The surface this nanobody covered was a patch of helices and loops where acidic side chains sat among aromatic and aliphatic ones. It belonged to a bacterial phosphoribulokinase/uridine kinase domain-containing protein. Every structure and outcome here was predicted by a model, and none was measured in an experiment.

The target sequence: MKVNVLAISGISGAGKTTLAKALAKQLKATCLHLDEFDETSTAPEDYLRWYEEGENYAQWDYATLAQTLQTLKTGEIVIHPASKSLLKPTRYIIFDAPLGYLHQQTGKFIDTCIHLELPLDVSLARRTIRDFKQNGKSKEELLAELDFYLHYSRKLFCDKNLKESADLIIDGLFDTALQVQTINDYLGLSR

The starting nanobody: EVQLLESGGGEVQPGGSLRLSCAASGFTISRNEMSWYRQAPGKQREWVSTIFIDGSTDYAESVKGRFTISRDNAKNTLYLQMSSLRAEDTAVYYCATYLPTLKAFGGTFKEYWGQGTLVTVKP

Structure prediction before any mutation:
Amino acid sequence: MKVNVLAISGISGAGKTTLAKALAKQLKATCLHLDEFDETSTAPEDYLRWYEEGENYAQWDYATLAQTLQTLKTGEIVIHPASKSLLKPTRYIIFDAPLGYLHQQTGKFIDTCIHLELPLDVSLARRTIRDFKQNGKSKEELLAELDFYLHYSRKLFCDKNLKESADLIIDGLFDTALQVQTINDYLGLSR
Amino acid sequence: EVQLLESGGGEVQPGGSLRLSCAASGFTISRNEMSWYRQAPGKQREWVSTIFIDGSTDYAESVKGRFTISRDNAKNTLYLQMSSLRAEDTAVYYCATYLPTLKAFGGTFKEYWGQGTLVTVKP
């Protein structure tokens, strides 16, 4: 049986985690999130330098995640390295993958990449409200984030390359049910 | 690895001066907001001063006119020049920053703190 990896890419606040969970429930699919593998992985220490030096995605080293994807695609069960849960090689694997196809190490396992598009102002507003209300960030932390965003990081949230590489673009402003319906229609037509 | 190492604390008489340093490694201070905080015995940690990326500065009301935050980008070092010190300035002083995480495309930051340096202003 062929295991199909459906990746969801997008910037923070686009609703990737919500959509990934909803789609995994509907398809009875194993769901993986890139950030669950952070403890065994490395990334650029300075994202602005990374961007200015040419956006080398090989600087993200998620070898454990890549091995997990590889093993699942061969039809084998994997023990999740962090949660210790049993990961089954279901027909679809939903992969919450902010880097989409652009990260070759993990992206080579993706069969379909769905990009969840969101305007930068909505992304910033959603993230700021969430961080203040739900994650307990202080005013000083939020000002530091906004200062960095204003002067440097805004350009890192430009999703042009993610969007251009993706197989399907979905409006992040749609409710989750419409997003799932759109993906289901796409997958039925693509078979 | 990100590290913040404070130094320059010590005992001083009221009205005296001290200069605190915070040596940073693993990131570039000129590209990030940098802050000083302090914690007196039995009190909550309080914000003291911030230098923003563009070099503009801000201060807690209790230290305005007495403390000056600055940085040396070549040495990757943050400073706090303290003058006209008072007994109520006695505290452990910390430098801090907030750096983007792997989720930076999603807009999250992780806070980093030094170990602190003690400033004691004699009564």
């Amino acid at each position: 049986m062929k295991v199909n990896v459906l990746a969801i890419s997008g910037i923070s606040g686009a609703g990737k985690t919500t959509l990934a969970k909803a789609l995994a429930k509907q398809l009875k699919a194993t769901c993986l999130h890139l950030d669950e593998f952070d403890e065994t992985s490395t990334a650029p220490e300075d994202y602005l330098r990374w961007y200015e030096e040419g956006e080398n995605y090989a600087q993200w080293d998620y070898a454990t995640l890549a091995q997990t994807l590889q093993t699942l695609k061969t039809g084998e069960i994997v023990i999740h390295p962090a949660s210790k849960s049993l990961l089954k090689p279901t027909r679809y694997i939903i992969f919450d993958a902010p880097l989409g196809y652009l990260h070759q190490q993990t992206g080579k396992f993706i069969d379909t990449c769905i990009h969840l598009e969101l305007p930068l102002d909505v992304s910033l507003a959603r993230r700021t409200i969430r961080d203040f209300k739900q994650n307990g960030k202080s005013k000083e932390e939020l000002l530091a984030e906004l200062d960095f965003y204003l002067h440097y990081s805004r350009k890192l949230f430009c999703d042009k390359n993610l969007k251009e590489s993706a197989d399907l673009i979905i409006d992040g402003l749609f409710d989750t049910a419409l997003q799932v319906q759109t993906i289901n229609d796409y997958l039925g037509l693509s078979r | 690895e990100v590290q913040l190492l404070e130094s320059g604390g010590g005992e001083v008489q009221p009205g005296g001066s001290l200069r605190l340093s915070c040596a940073a490694s693993g990131f570039t201070i000129s590209r990030n907001e940098m802050s000083w905080y302090r914690q007196a015995p039995g009190k909550q940690r309080e914000w003291v001063s911030t230098i923003f990326i563009d070099g503009s500065t801000d201060y807690a009301e209790s230290v305005k006119g007495r403390f000056t935050i600055s940085r040396d980008n070549a040495k990757n070092t943050l400073y706090l020049q303290m003058s006209s010190l008072r007994a109520e300035d006695t505290a452990v002083y910390y430098c801090a920053t907030y750096l983007p995480t792997l989720k930076a495309f999603g807009g999250t930051f992780k806070e980093y703190w030094g170990q602190g340096t003690l400033v004691t202003v004699k009564p």

Numbering runs sequentially along each chain, without an antibody scheme. In each round, a script made one or more replacements in the best design so far, called the baseline.

Round one paired A104S with G106S in CDR3. Relative to the starting design, the pair strengthened the predicted association with the target. The start could not be placed reliably, but now S104 rested against the target's D35, and S106 made a backbone hydrogen bond to the target's S12. Small polar residues may have suited these polar neighbours, though neither replacement could be credited alone. Both entered the baseline.

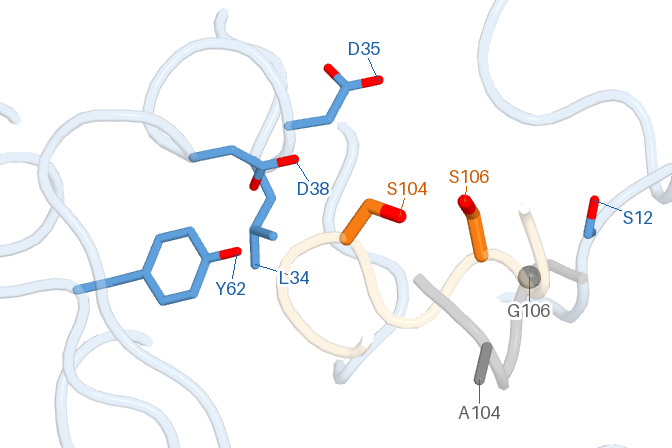
A104S and G106S near target S12, D35, D38 and Y62, with the old binder laid onto the new pose, old side chains gray, new ones orange and target residues blue. Each close-up shows one of several predicted models, with close polar atoms joined by dashes; some don't hold up in repeat predictions, and the text doesn't count them.

Round two tried I53R in CDR2. As I read the prediction, it was a large loss for binding. I53 had nestled against the target's D147, F148, H151 and Y152, with a backbone hydrogen bond to D147. With arginine, no dependable binding arrangement emerged, perhaps because a long, charged side chain fitted this largely aromatic site poorly. I53 stayed.

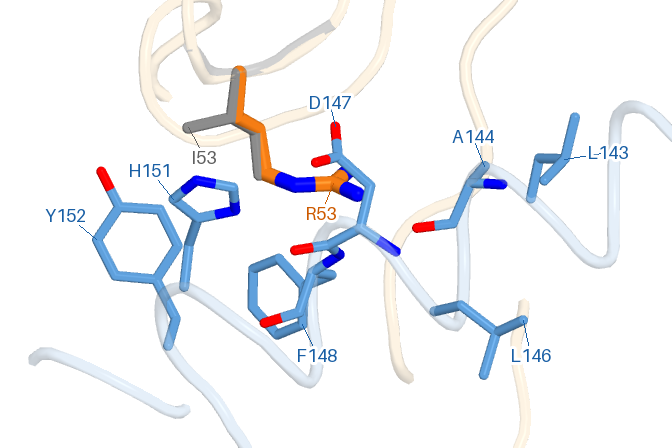
I53R laid onto the earlier pose, beside target D147, F148, H151 and Y152.

Next door, round three made F52K. Owing to this replacement, the modelled complex weakened sharply. F52 had leaned on the target's D147, whereas the lysine variant could not be positioned with confidence. Lysine can pair with aspartate, but a broad ring apparently mattered more here than an opposite charge. F52 was retained.

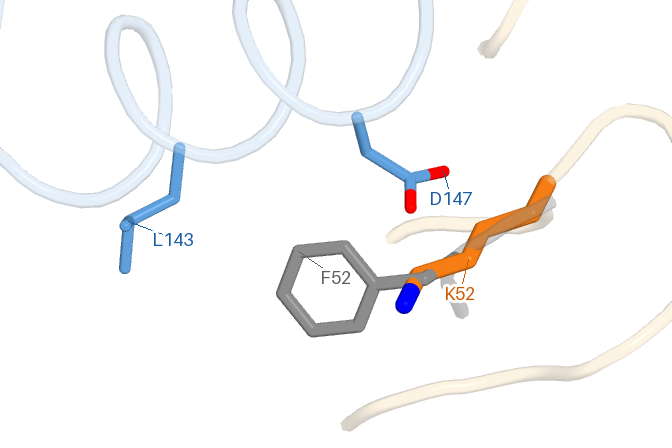
F52K with target L143 and D147.

Round four brought E33Y to CDR1. Carrying it, the binder was expected to attach more firmly. E33 had touched the target's A144 and hydrogen-bonded to its backbone, but also held a negative charge near the target's D147. Tyrosine lay against the target's L143 and A144. Relief from repulsion plausibly outweighed losing both that hydrogen bond and a contact between framework W47 and the target's E140. Y33 joined the baseline.

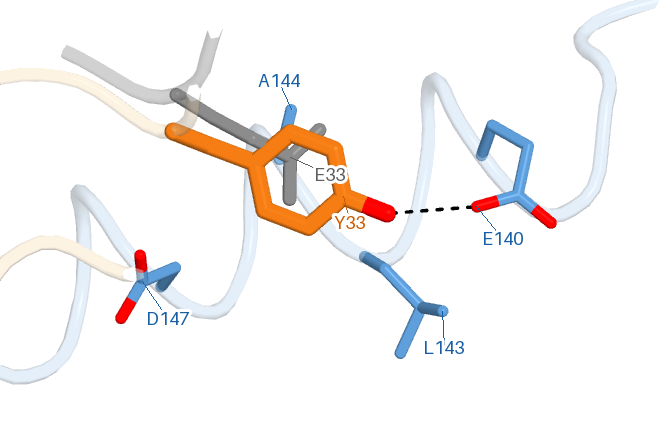
E33Y among target E140, L143, A144 and D147.

Round five tested I53W. The binder bearing it was predicted to stick far worse than the baseline. Isoleucine's fit against the target's F148, H151 and Y152 gave way to an uncertain placement. Tryptophan is hydrophobic too, so its bulk or shape was the likely problem, and it was dropped.

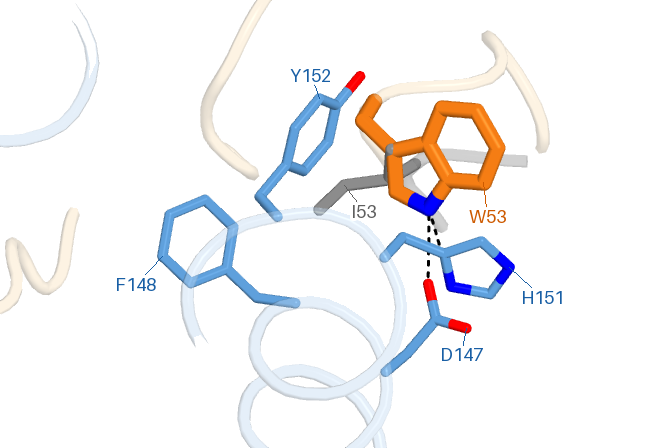
I53W with target D147, F148, H151 and Y152.

Round six put Y98K into CDR3, and the model's output was severely impaired binding. Y98 had lain across the target's E140, E141 and A144, while the variant had no trustworthy placement. Even beside glutamates, a positive charge seemed a poor substitute for a ring's packing surface. Y98 remained.

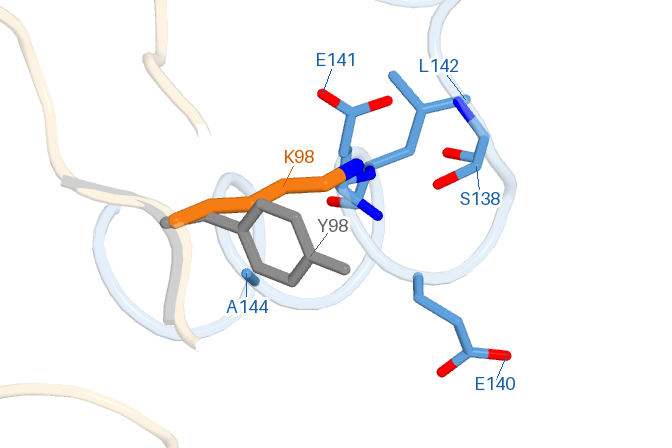
Y98K laid onto the earlier pose, near target E140, E141 and A144.

Round seven made S104Y. Relative to the baseline, it left the predicted association about the same. S104 had touched the target's D35 and made a backbone hydrogen bond to the target's Y62. Tyrosine kept the D35 contact and traded the Y62 bond for one to D35, while the binder's S106 regained its backbone bond to the target's S12. These exchanges may have cancelled out, and serine stayed.

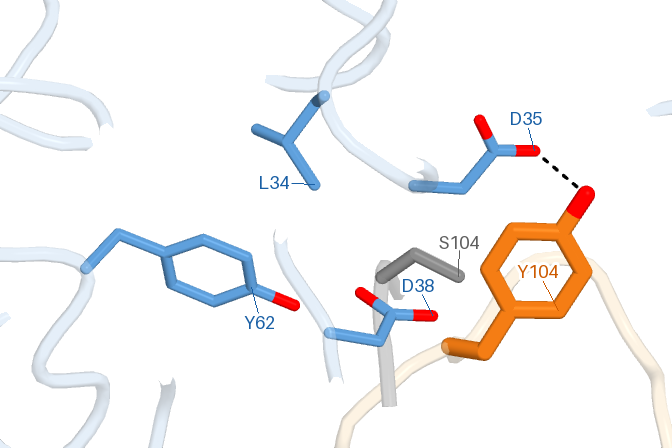
S104Y beside target L34, D35, D38 and Y62.

Round eight tried I53L. The way I saw the prediction, this was a heavy loss for binding. Where isoleucine had held the target's D147 and its aromatic neighbours, leucine yielded no convincing complex. The two are isomers that branch at different carbons, which suggested a site sensitive to exact shape. The baseline stood.

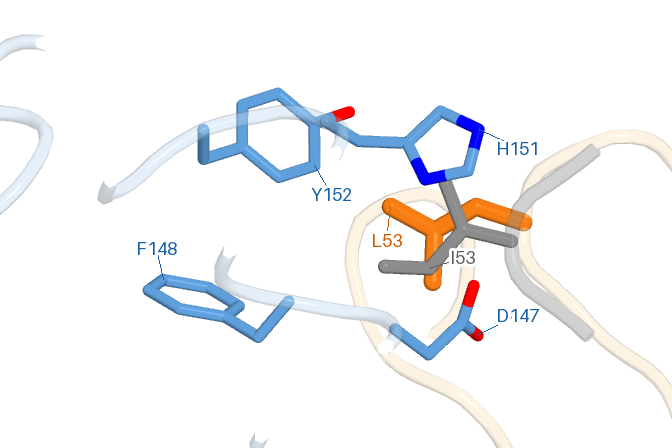
I53L laid onto the earlier pose, against target D147, F148, H151 and Y152.

Round nine placed L102F in CDR3. With it, the modelled complex held together much as before. Leucine had touched the target's P44, E45 and Y47, and phenylalanine kept only Y47, hinting that the other contacts were dispensable. The replacement was not carried forward.

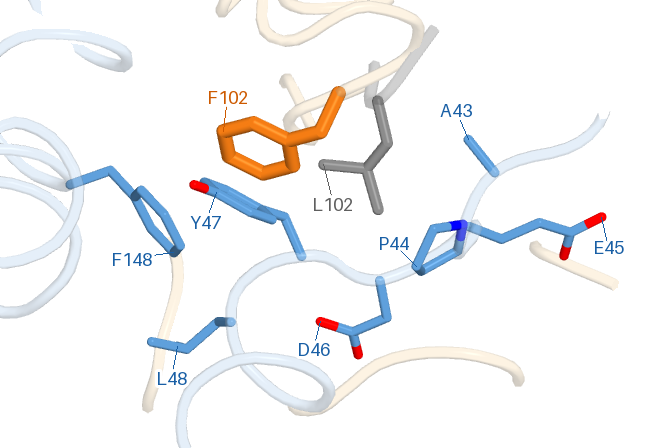
L102F near target P44, E45 and Y47.

Round ten tried L102N. Carrying it, the binder was expected to attach with about equal firmness. Asparagine preserved leucine's contact with the target's Y47, hydrogen-bonded to the backbone of the target's P44, and added a backbone bond to the target's W60. Polar bonds may have made up for lost packing. L102 stayed.

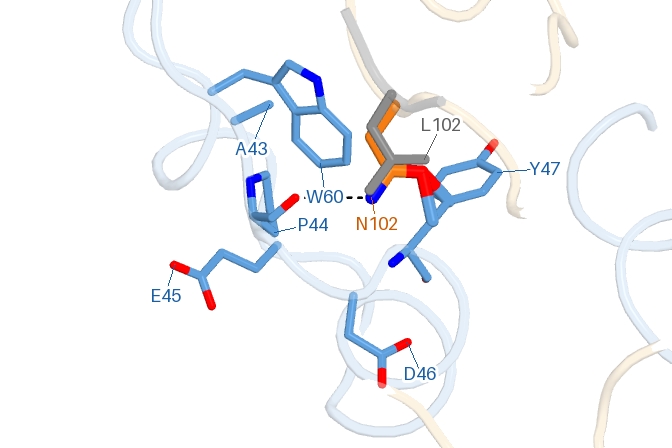
L102N near target P44, Y47 and W60.

Round eleven made F52Y. This binder was predicted to stick about as well as the baseline. Either ring rested on the target's D147, so the added hydroxyl appeared to matter little. Alongside the lysine result, that pointed to a preference for an aromatic surface. The baseline kept F52.

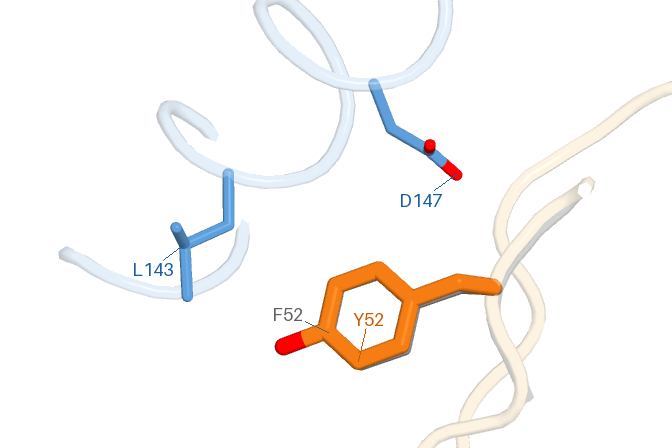
F52Y with target L143 and D147.

Round twelve introduced Y33H, for which the model returned essentially unaltered binding. Histidine covered the target's L143 and A144 as tyrosine had. The binder's W47 regained its contact with the target's E140, and the binder's T50 hydrogen-bonded to that glutamate, without evident benefit. Both rings avoided a negative charge, consistent with repulsion having been E33's drawback. Y33 remained.

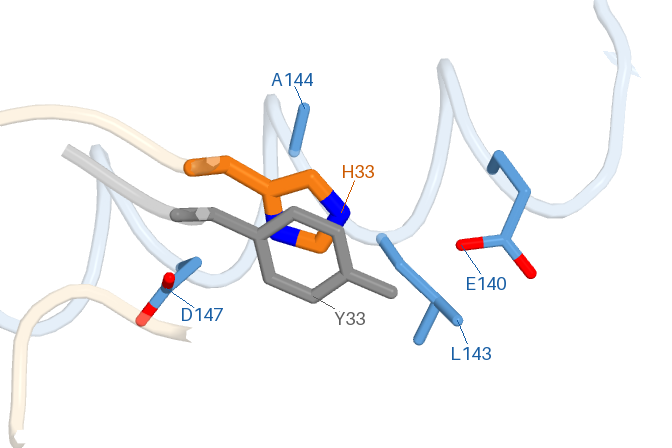
Y33H among target E140, L143, A144 and D147.

Round thirteen combined I53L and Y98H. Relative to the baseline, they greatly weakened the computed association. I53 had gripped the target's aromatic cluster and Y98 had covered the target's E140, E141 and A144, but the variant could not be reliably placed. I53L had been very damaging alone, so the effect of Y98H remained unknown. Neither was kept.

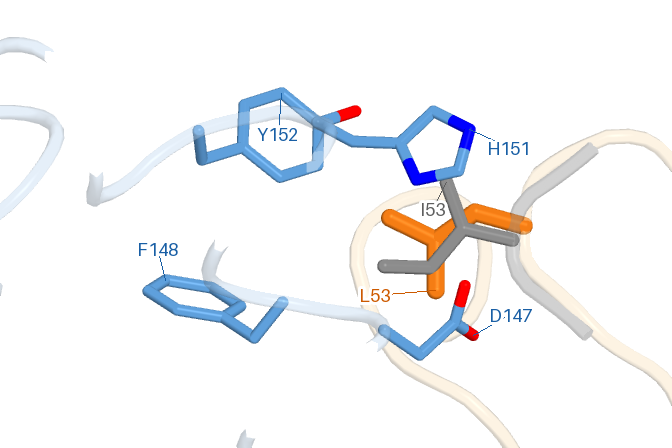
I53L laid onto the earlier pose, with target D147, F148, H151 and Y152.

Round fourteen made G107I in CDR3. To my eye, the prediction showed a large gain for binding. Glycine had only grazed the target's E145, whereas isoleucine reached the target's Y47, F148, L156 and F157. Burying a nonpolar side chain in that hydrophobic cluster probably drove the gain. The binder's F105 also left the target's W50 for its L34, Y62 and H103, which may have contributed. I107 entered the baseline.

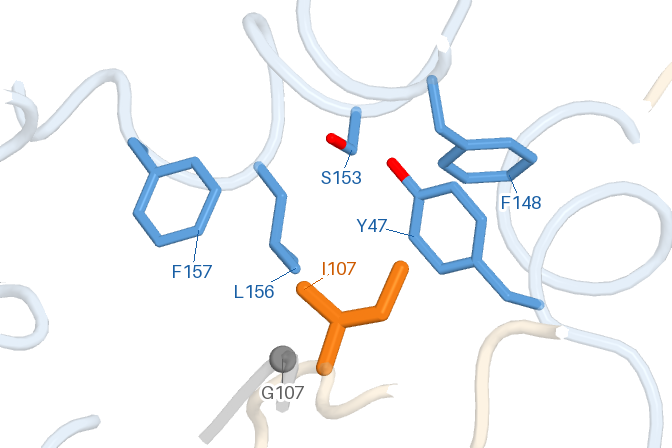
G107I among target Y47, F148, L156 and F157.

Round fifteen tested F109V, also in CDR3. Owing to it, the predicted complex weakened. Phenylalanine had lain against the target's E145 and F148. Valine touched the target's E141 and E145 and made a backbone hydrogen bond to E145, but no longer reached F148. The new bond apparently could not repay the lost aromatic packing, so F109 stayed.

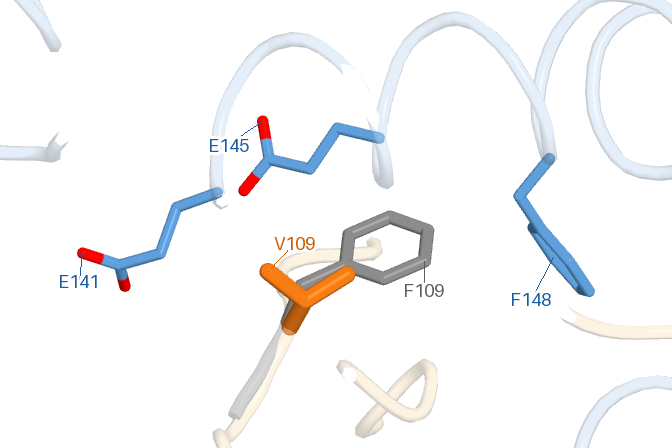
F109V beside target E141, E145 and F148.

The best design overall came from round fourteen and carried E33Y, A104S, G106S and G107I. It had a confidently modelled interface and was predicted to bind far better than the start.

Its sequence: EVQLLESGGGEVQPGGSLRLSCAASGFTISRNYMSWYRQAPGKQREWVSTIFIDGSTDYAESVKGRFTISRDNAKNTLYLQMSSLRAEDTAVYYCATYLPTLKSFSITFKEYWGQGTLVTVKP

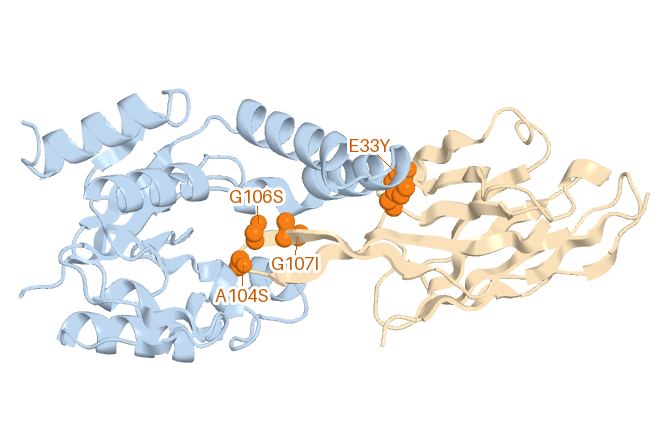
The whole final complex, with the target pale blue, the binder pale orange and side chains that differ from the start as orange spheres.

The predictions favored well-fitted nonpolar and aromatic side chains against this target. Isoleucine at binder position 53 suited the target's F148, H151 and Y152, while isoleucine at 107 suited the cluster around the target's Y47, L156 and F157. Rings were favored at binder positions 52 (phenylalanine or tyrosine), 33 (tyrosine or histidine), 98 (tyrosine) and 109 (phenylalanine). The binder's serines at 104 and 106 helped as a pair, although 104 also accepted tyrosine, and 102 tolerated both aromatic and polar replacements. In the final model, the binder's R31 formed a salt bridge with the target's E52 and the binder's F105 packed broadly, but neither position was varied.

The predictions argued against a negative charge at binder position 33, lysine in place of the rings at 52 or 98, and shrinking 109 to valine. They also favored leaving I53 alone, since even a change as conservative as leucine came at a large predicted cost.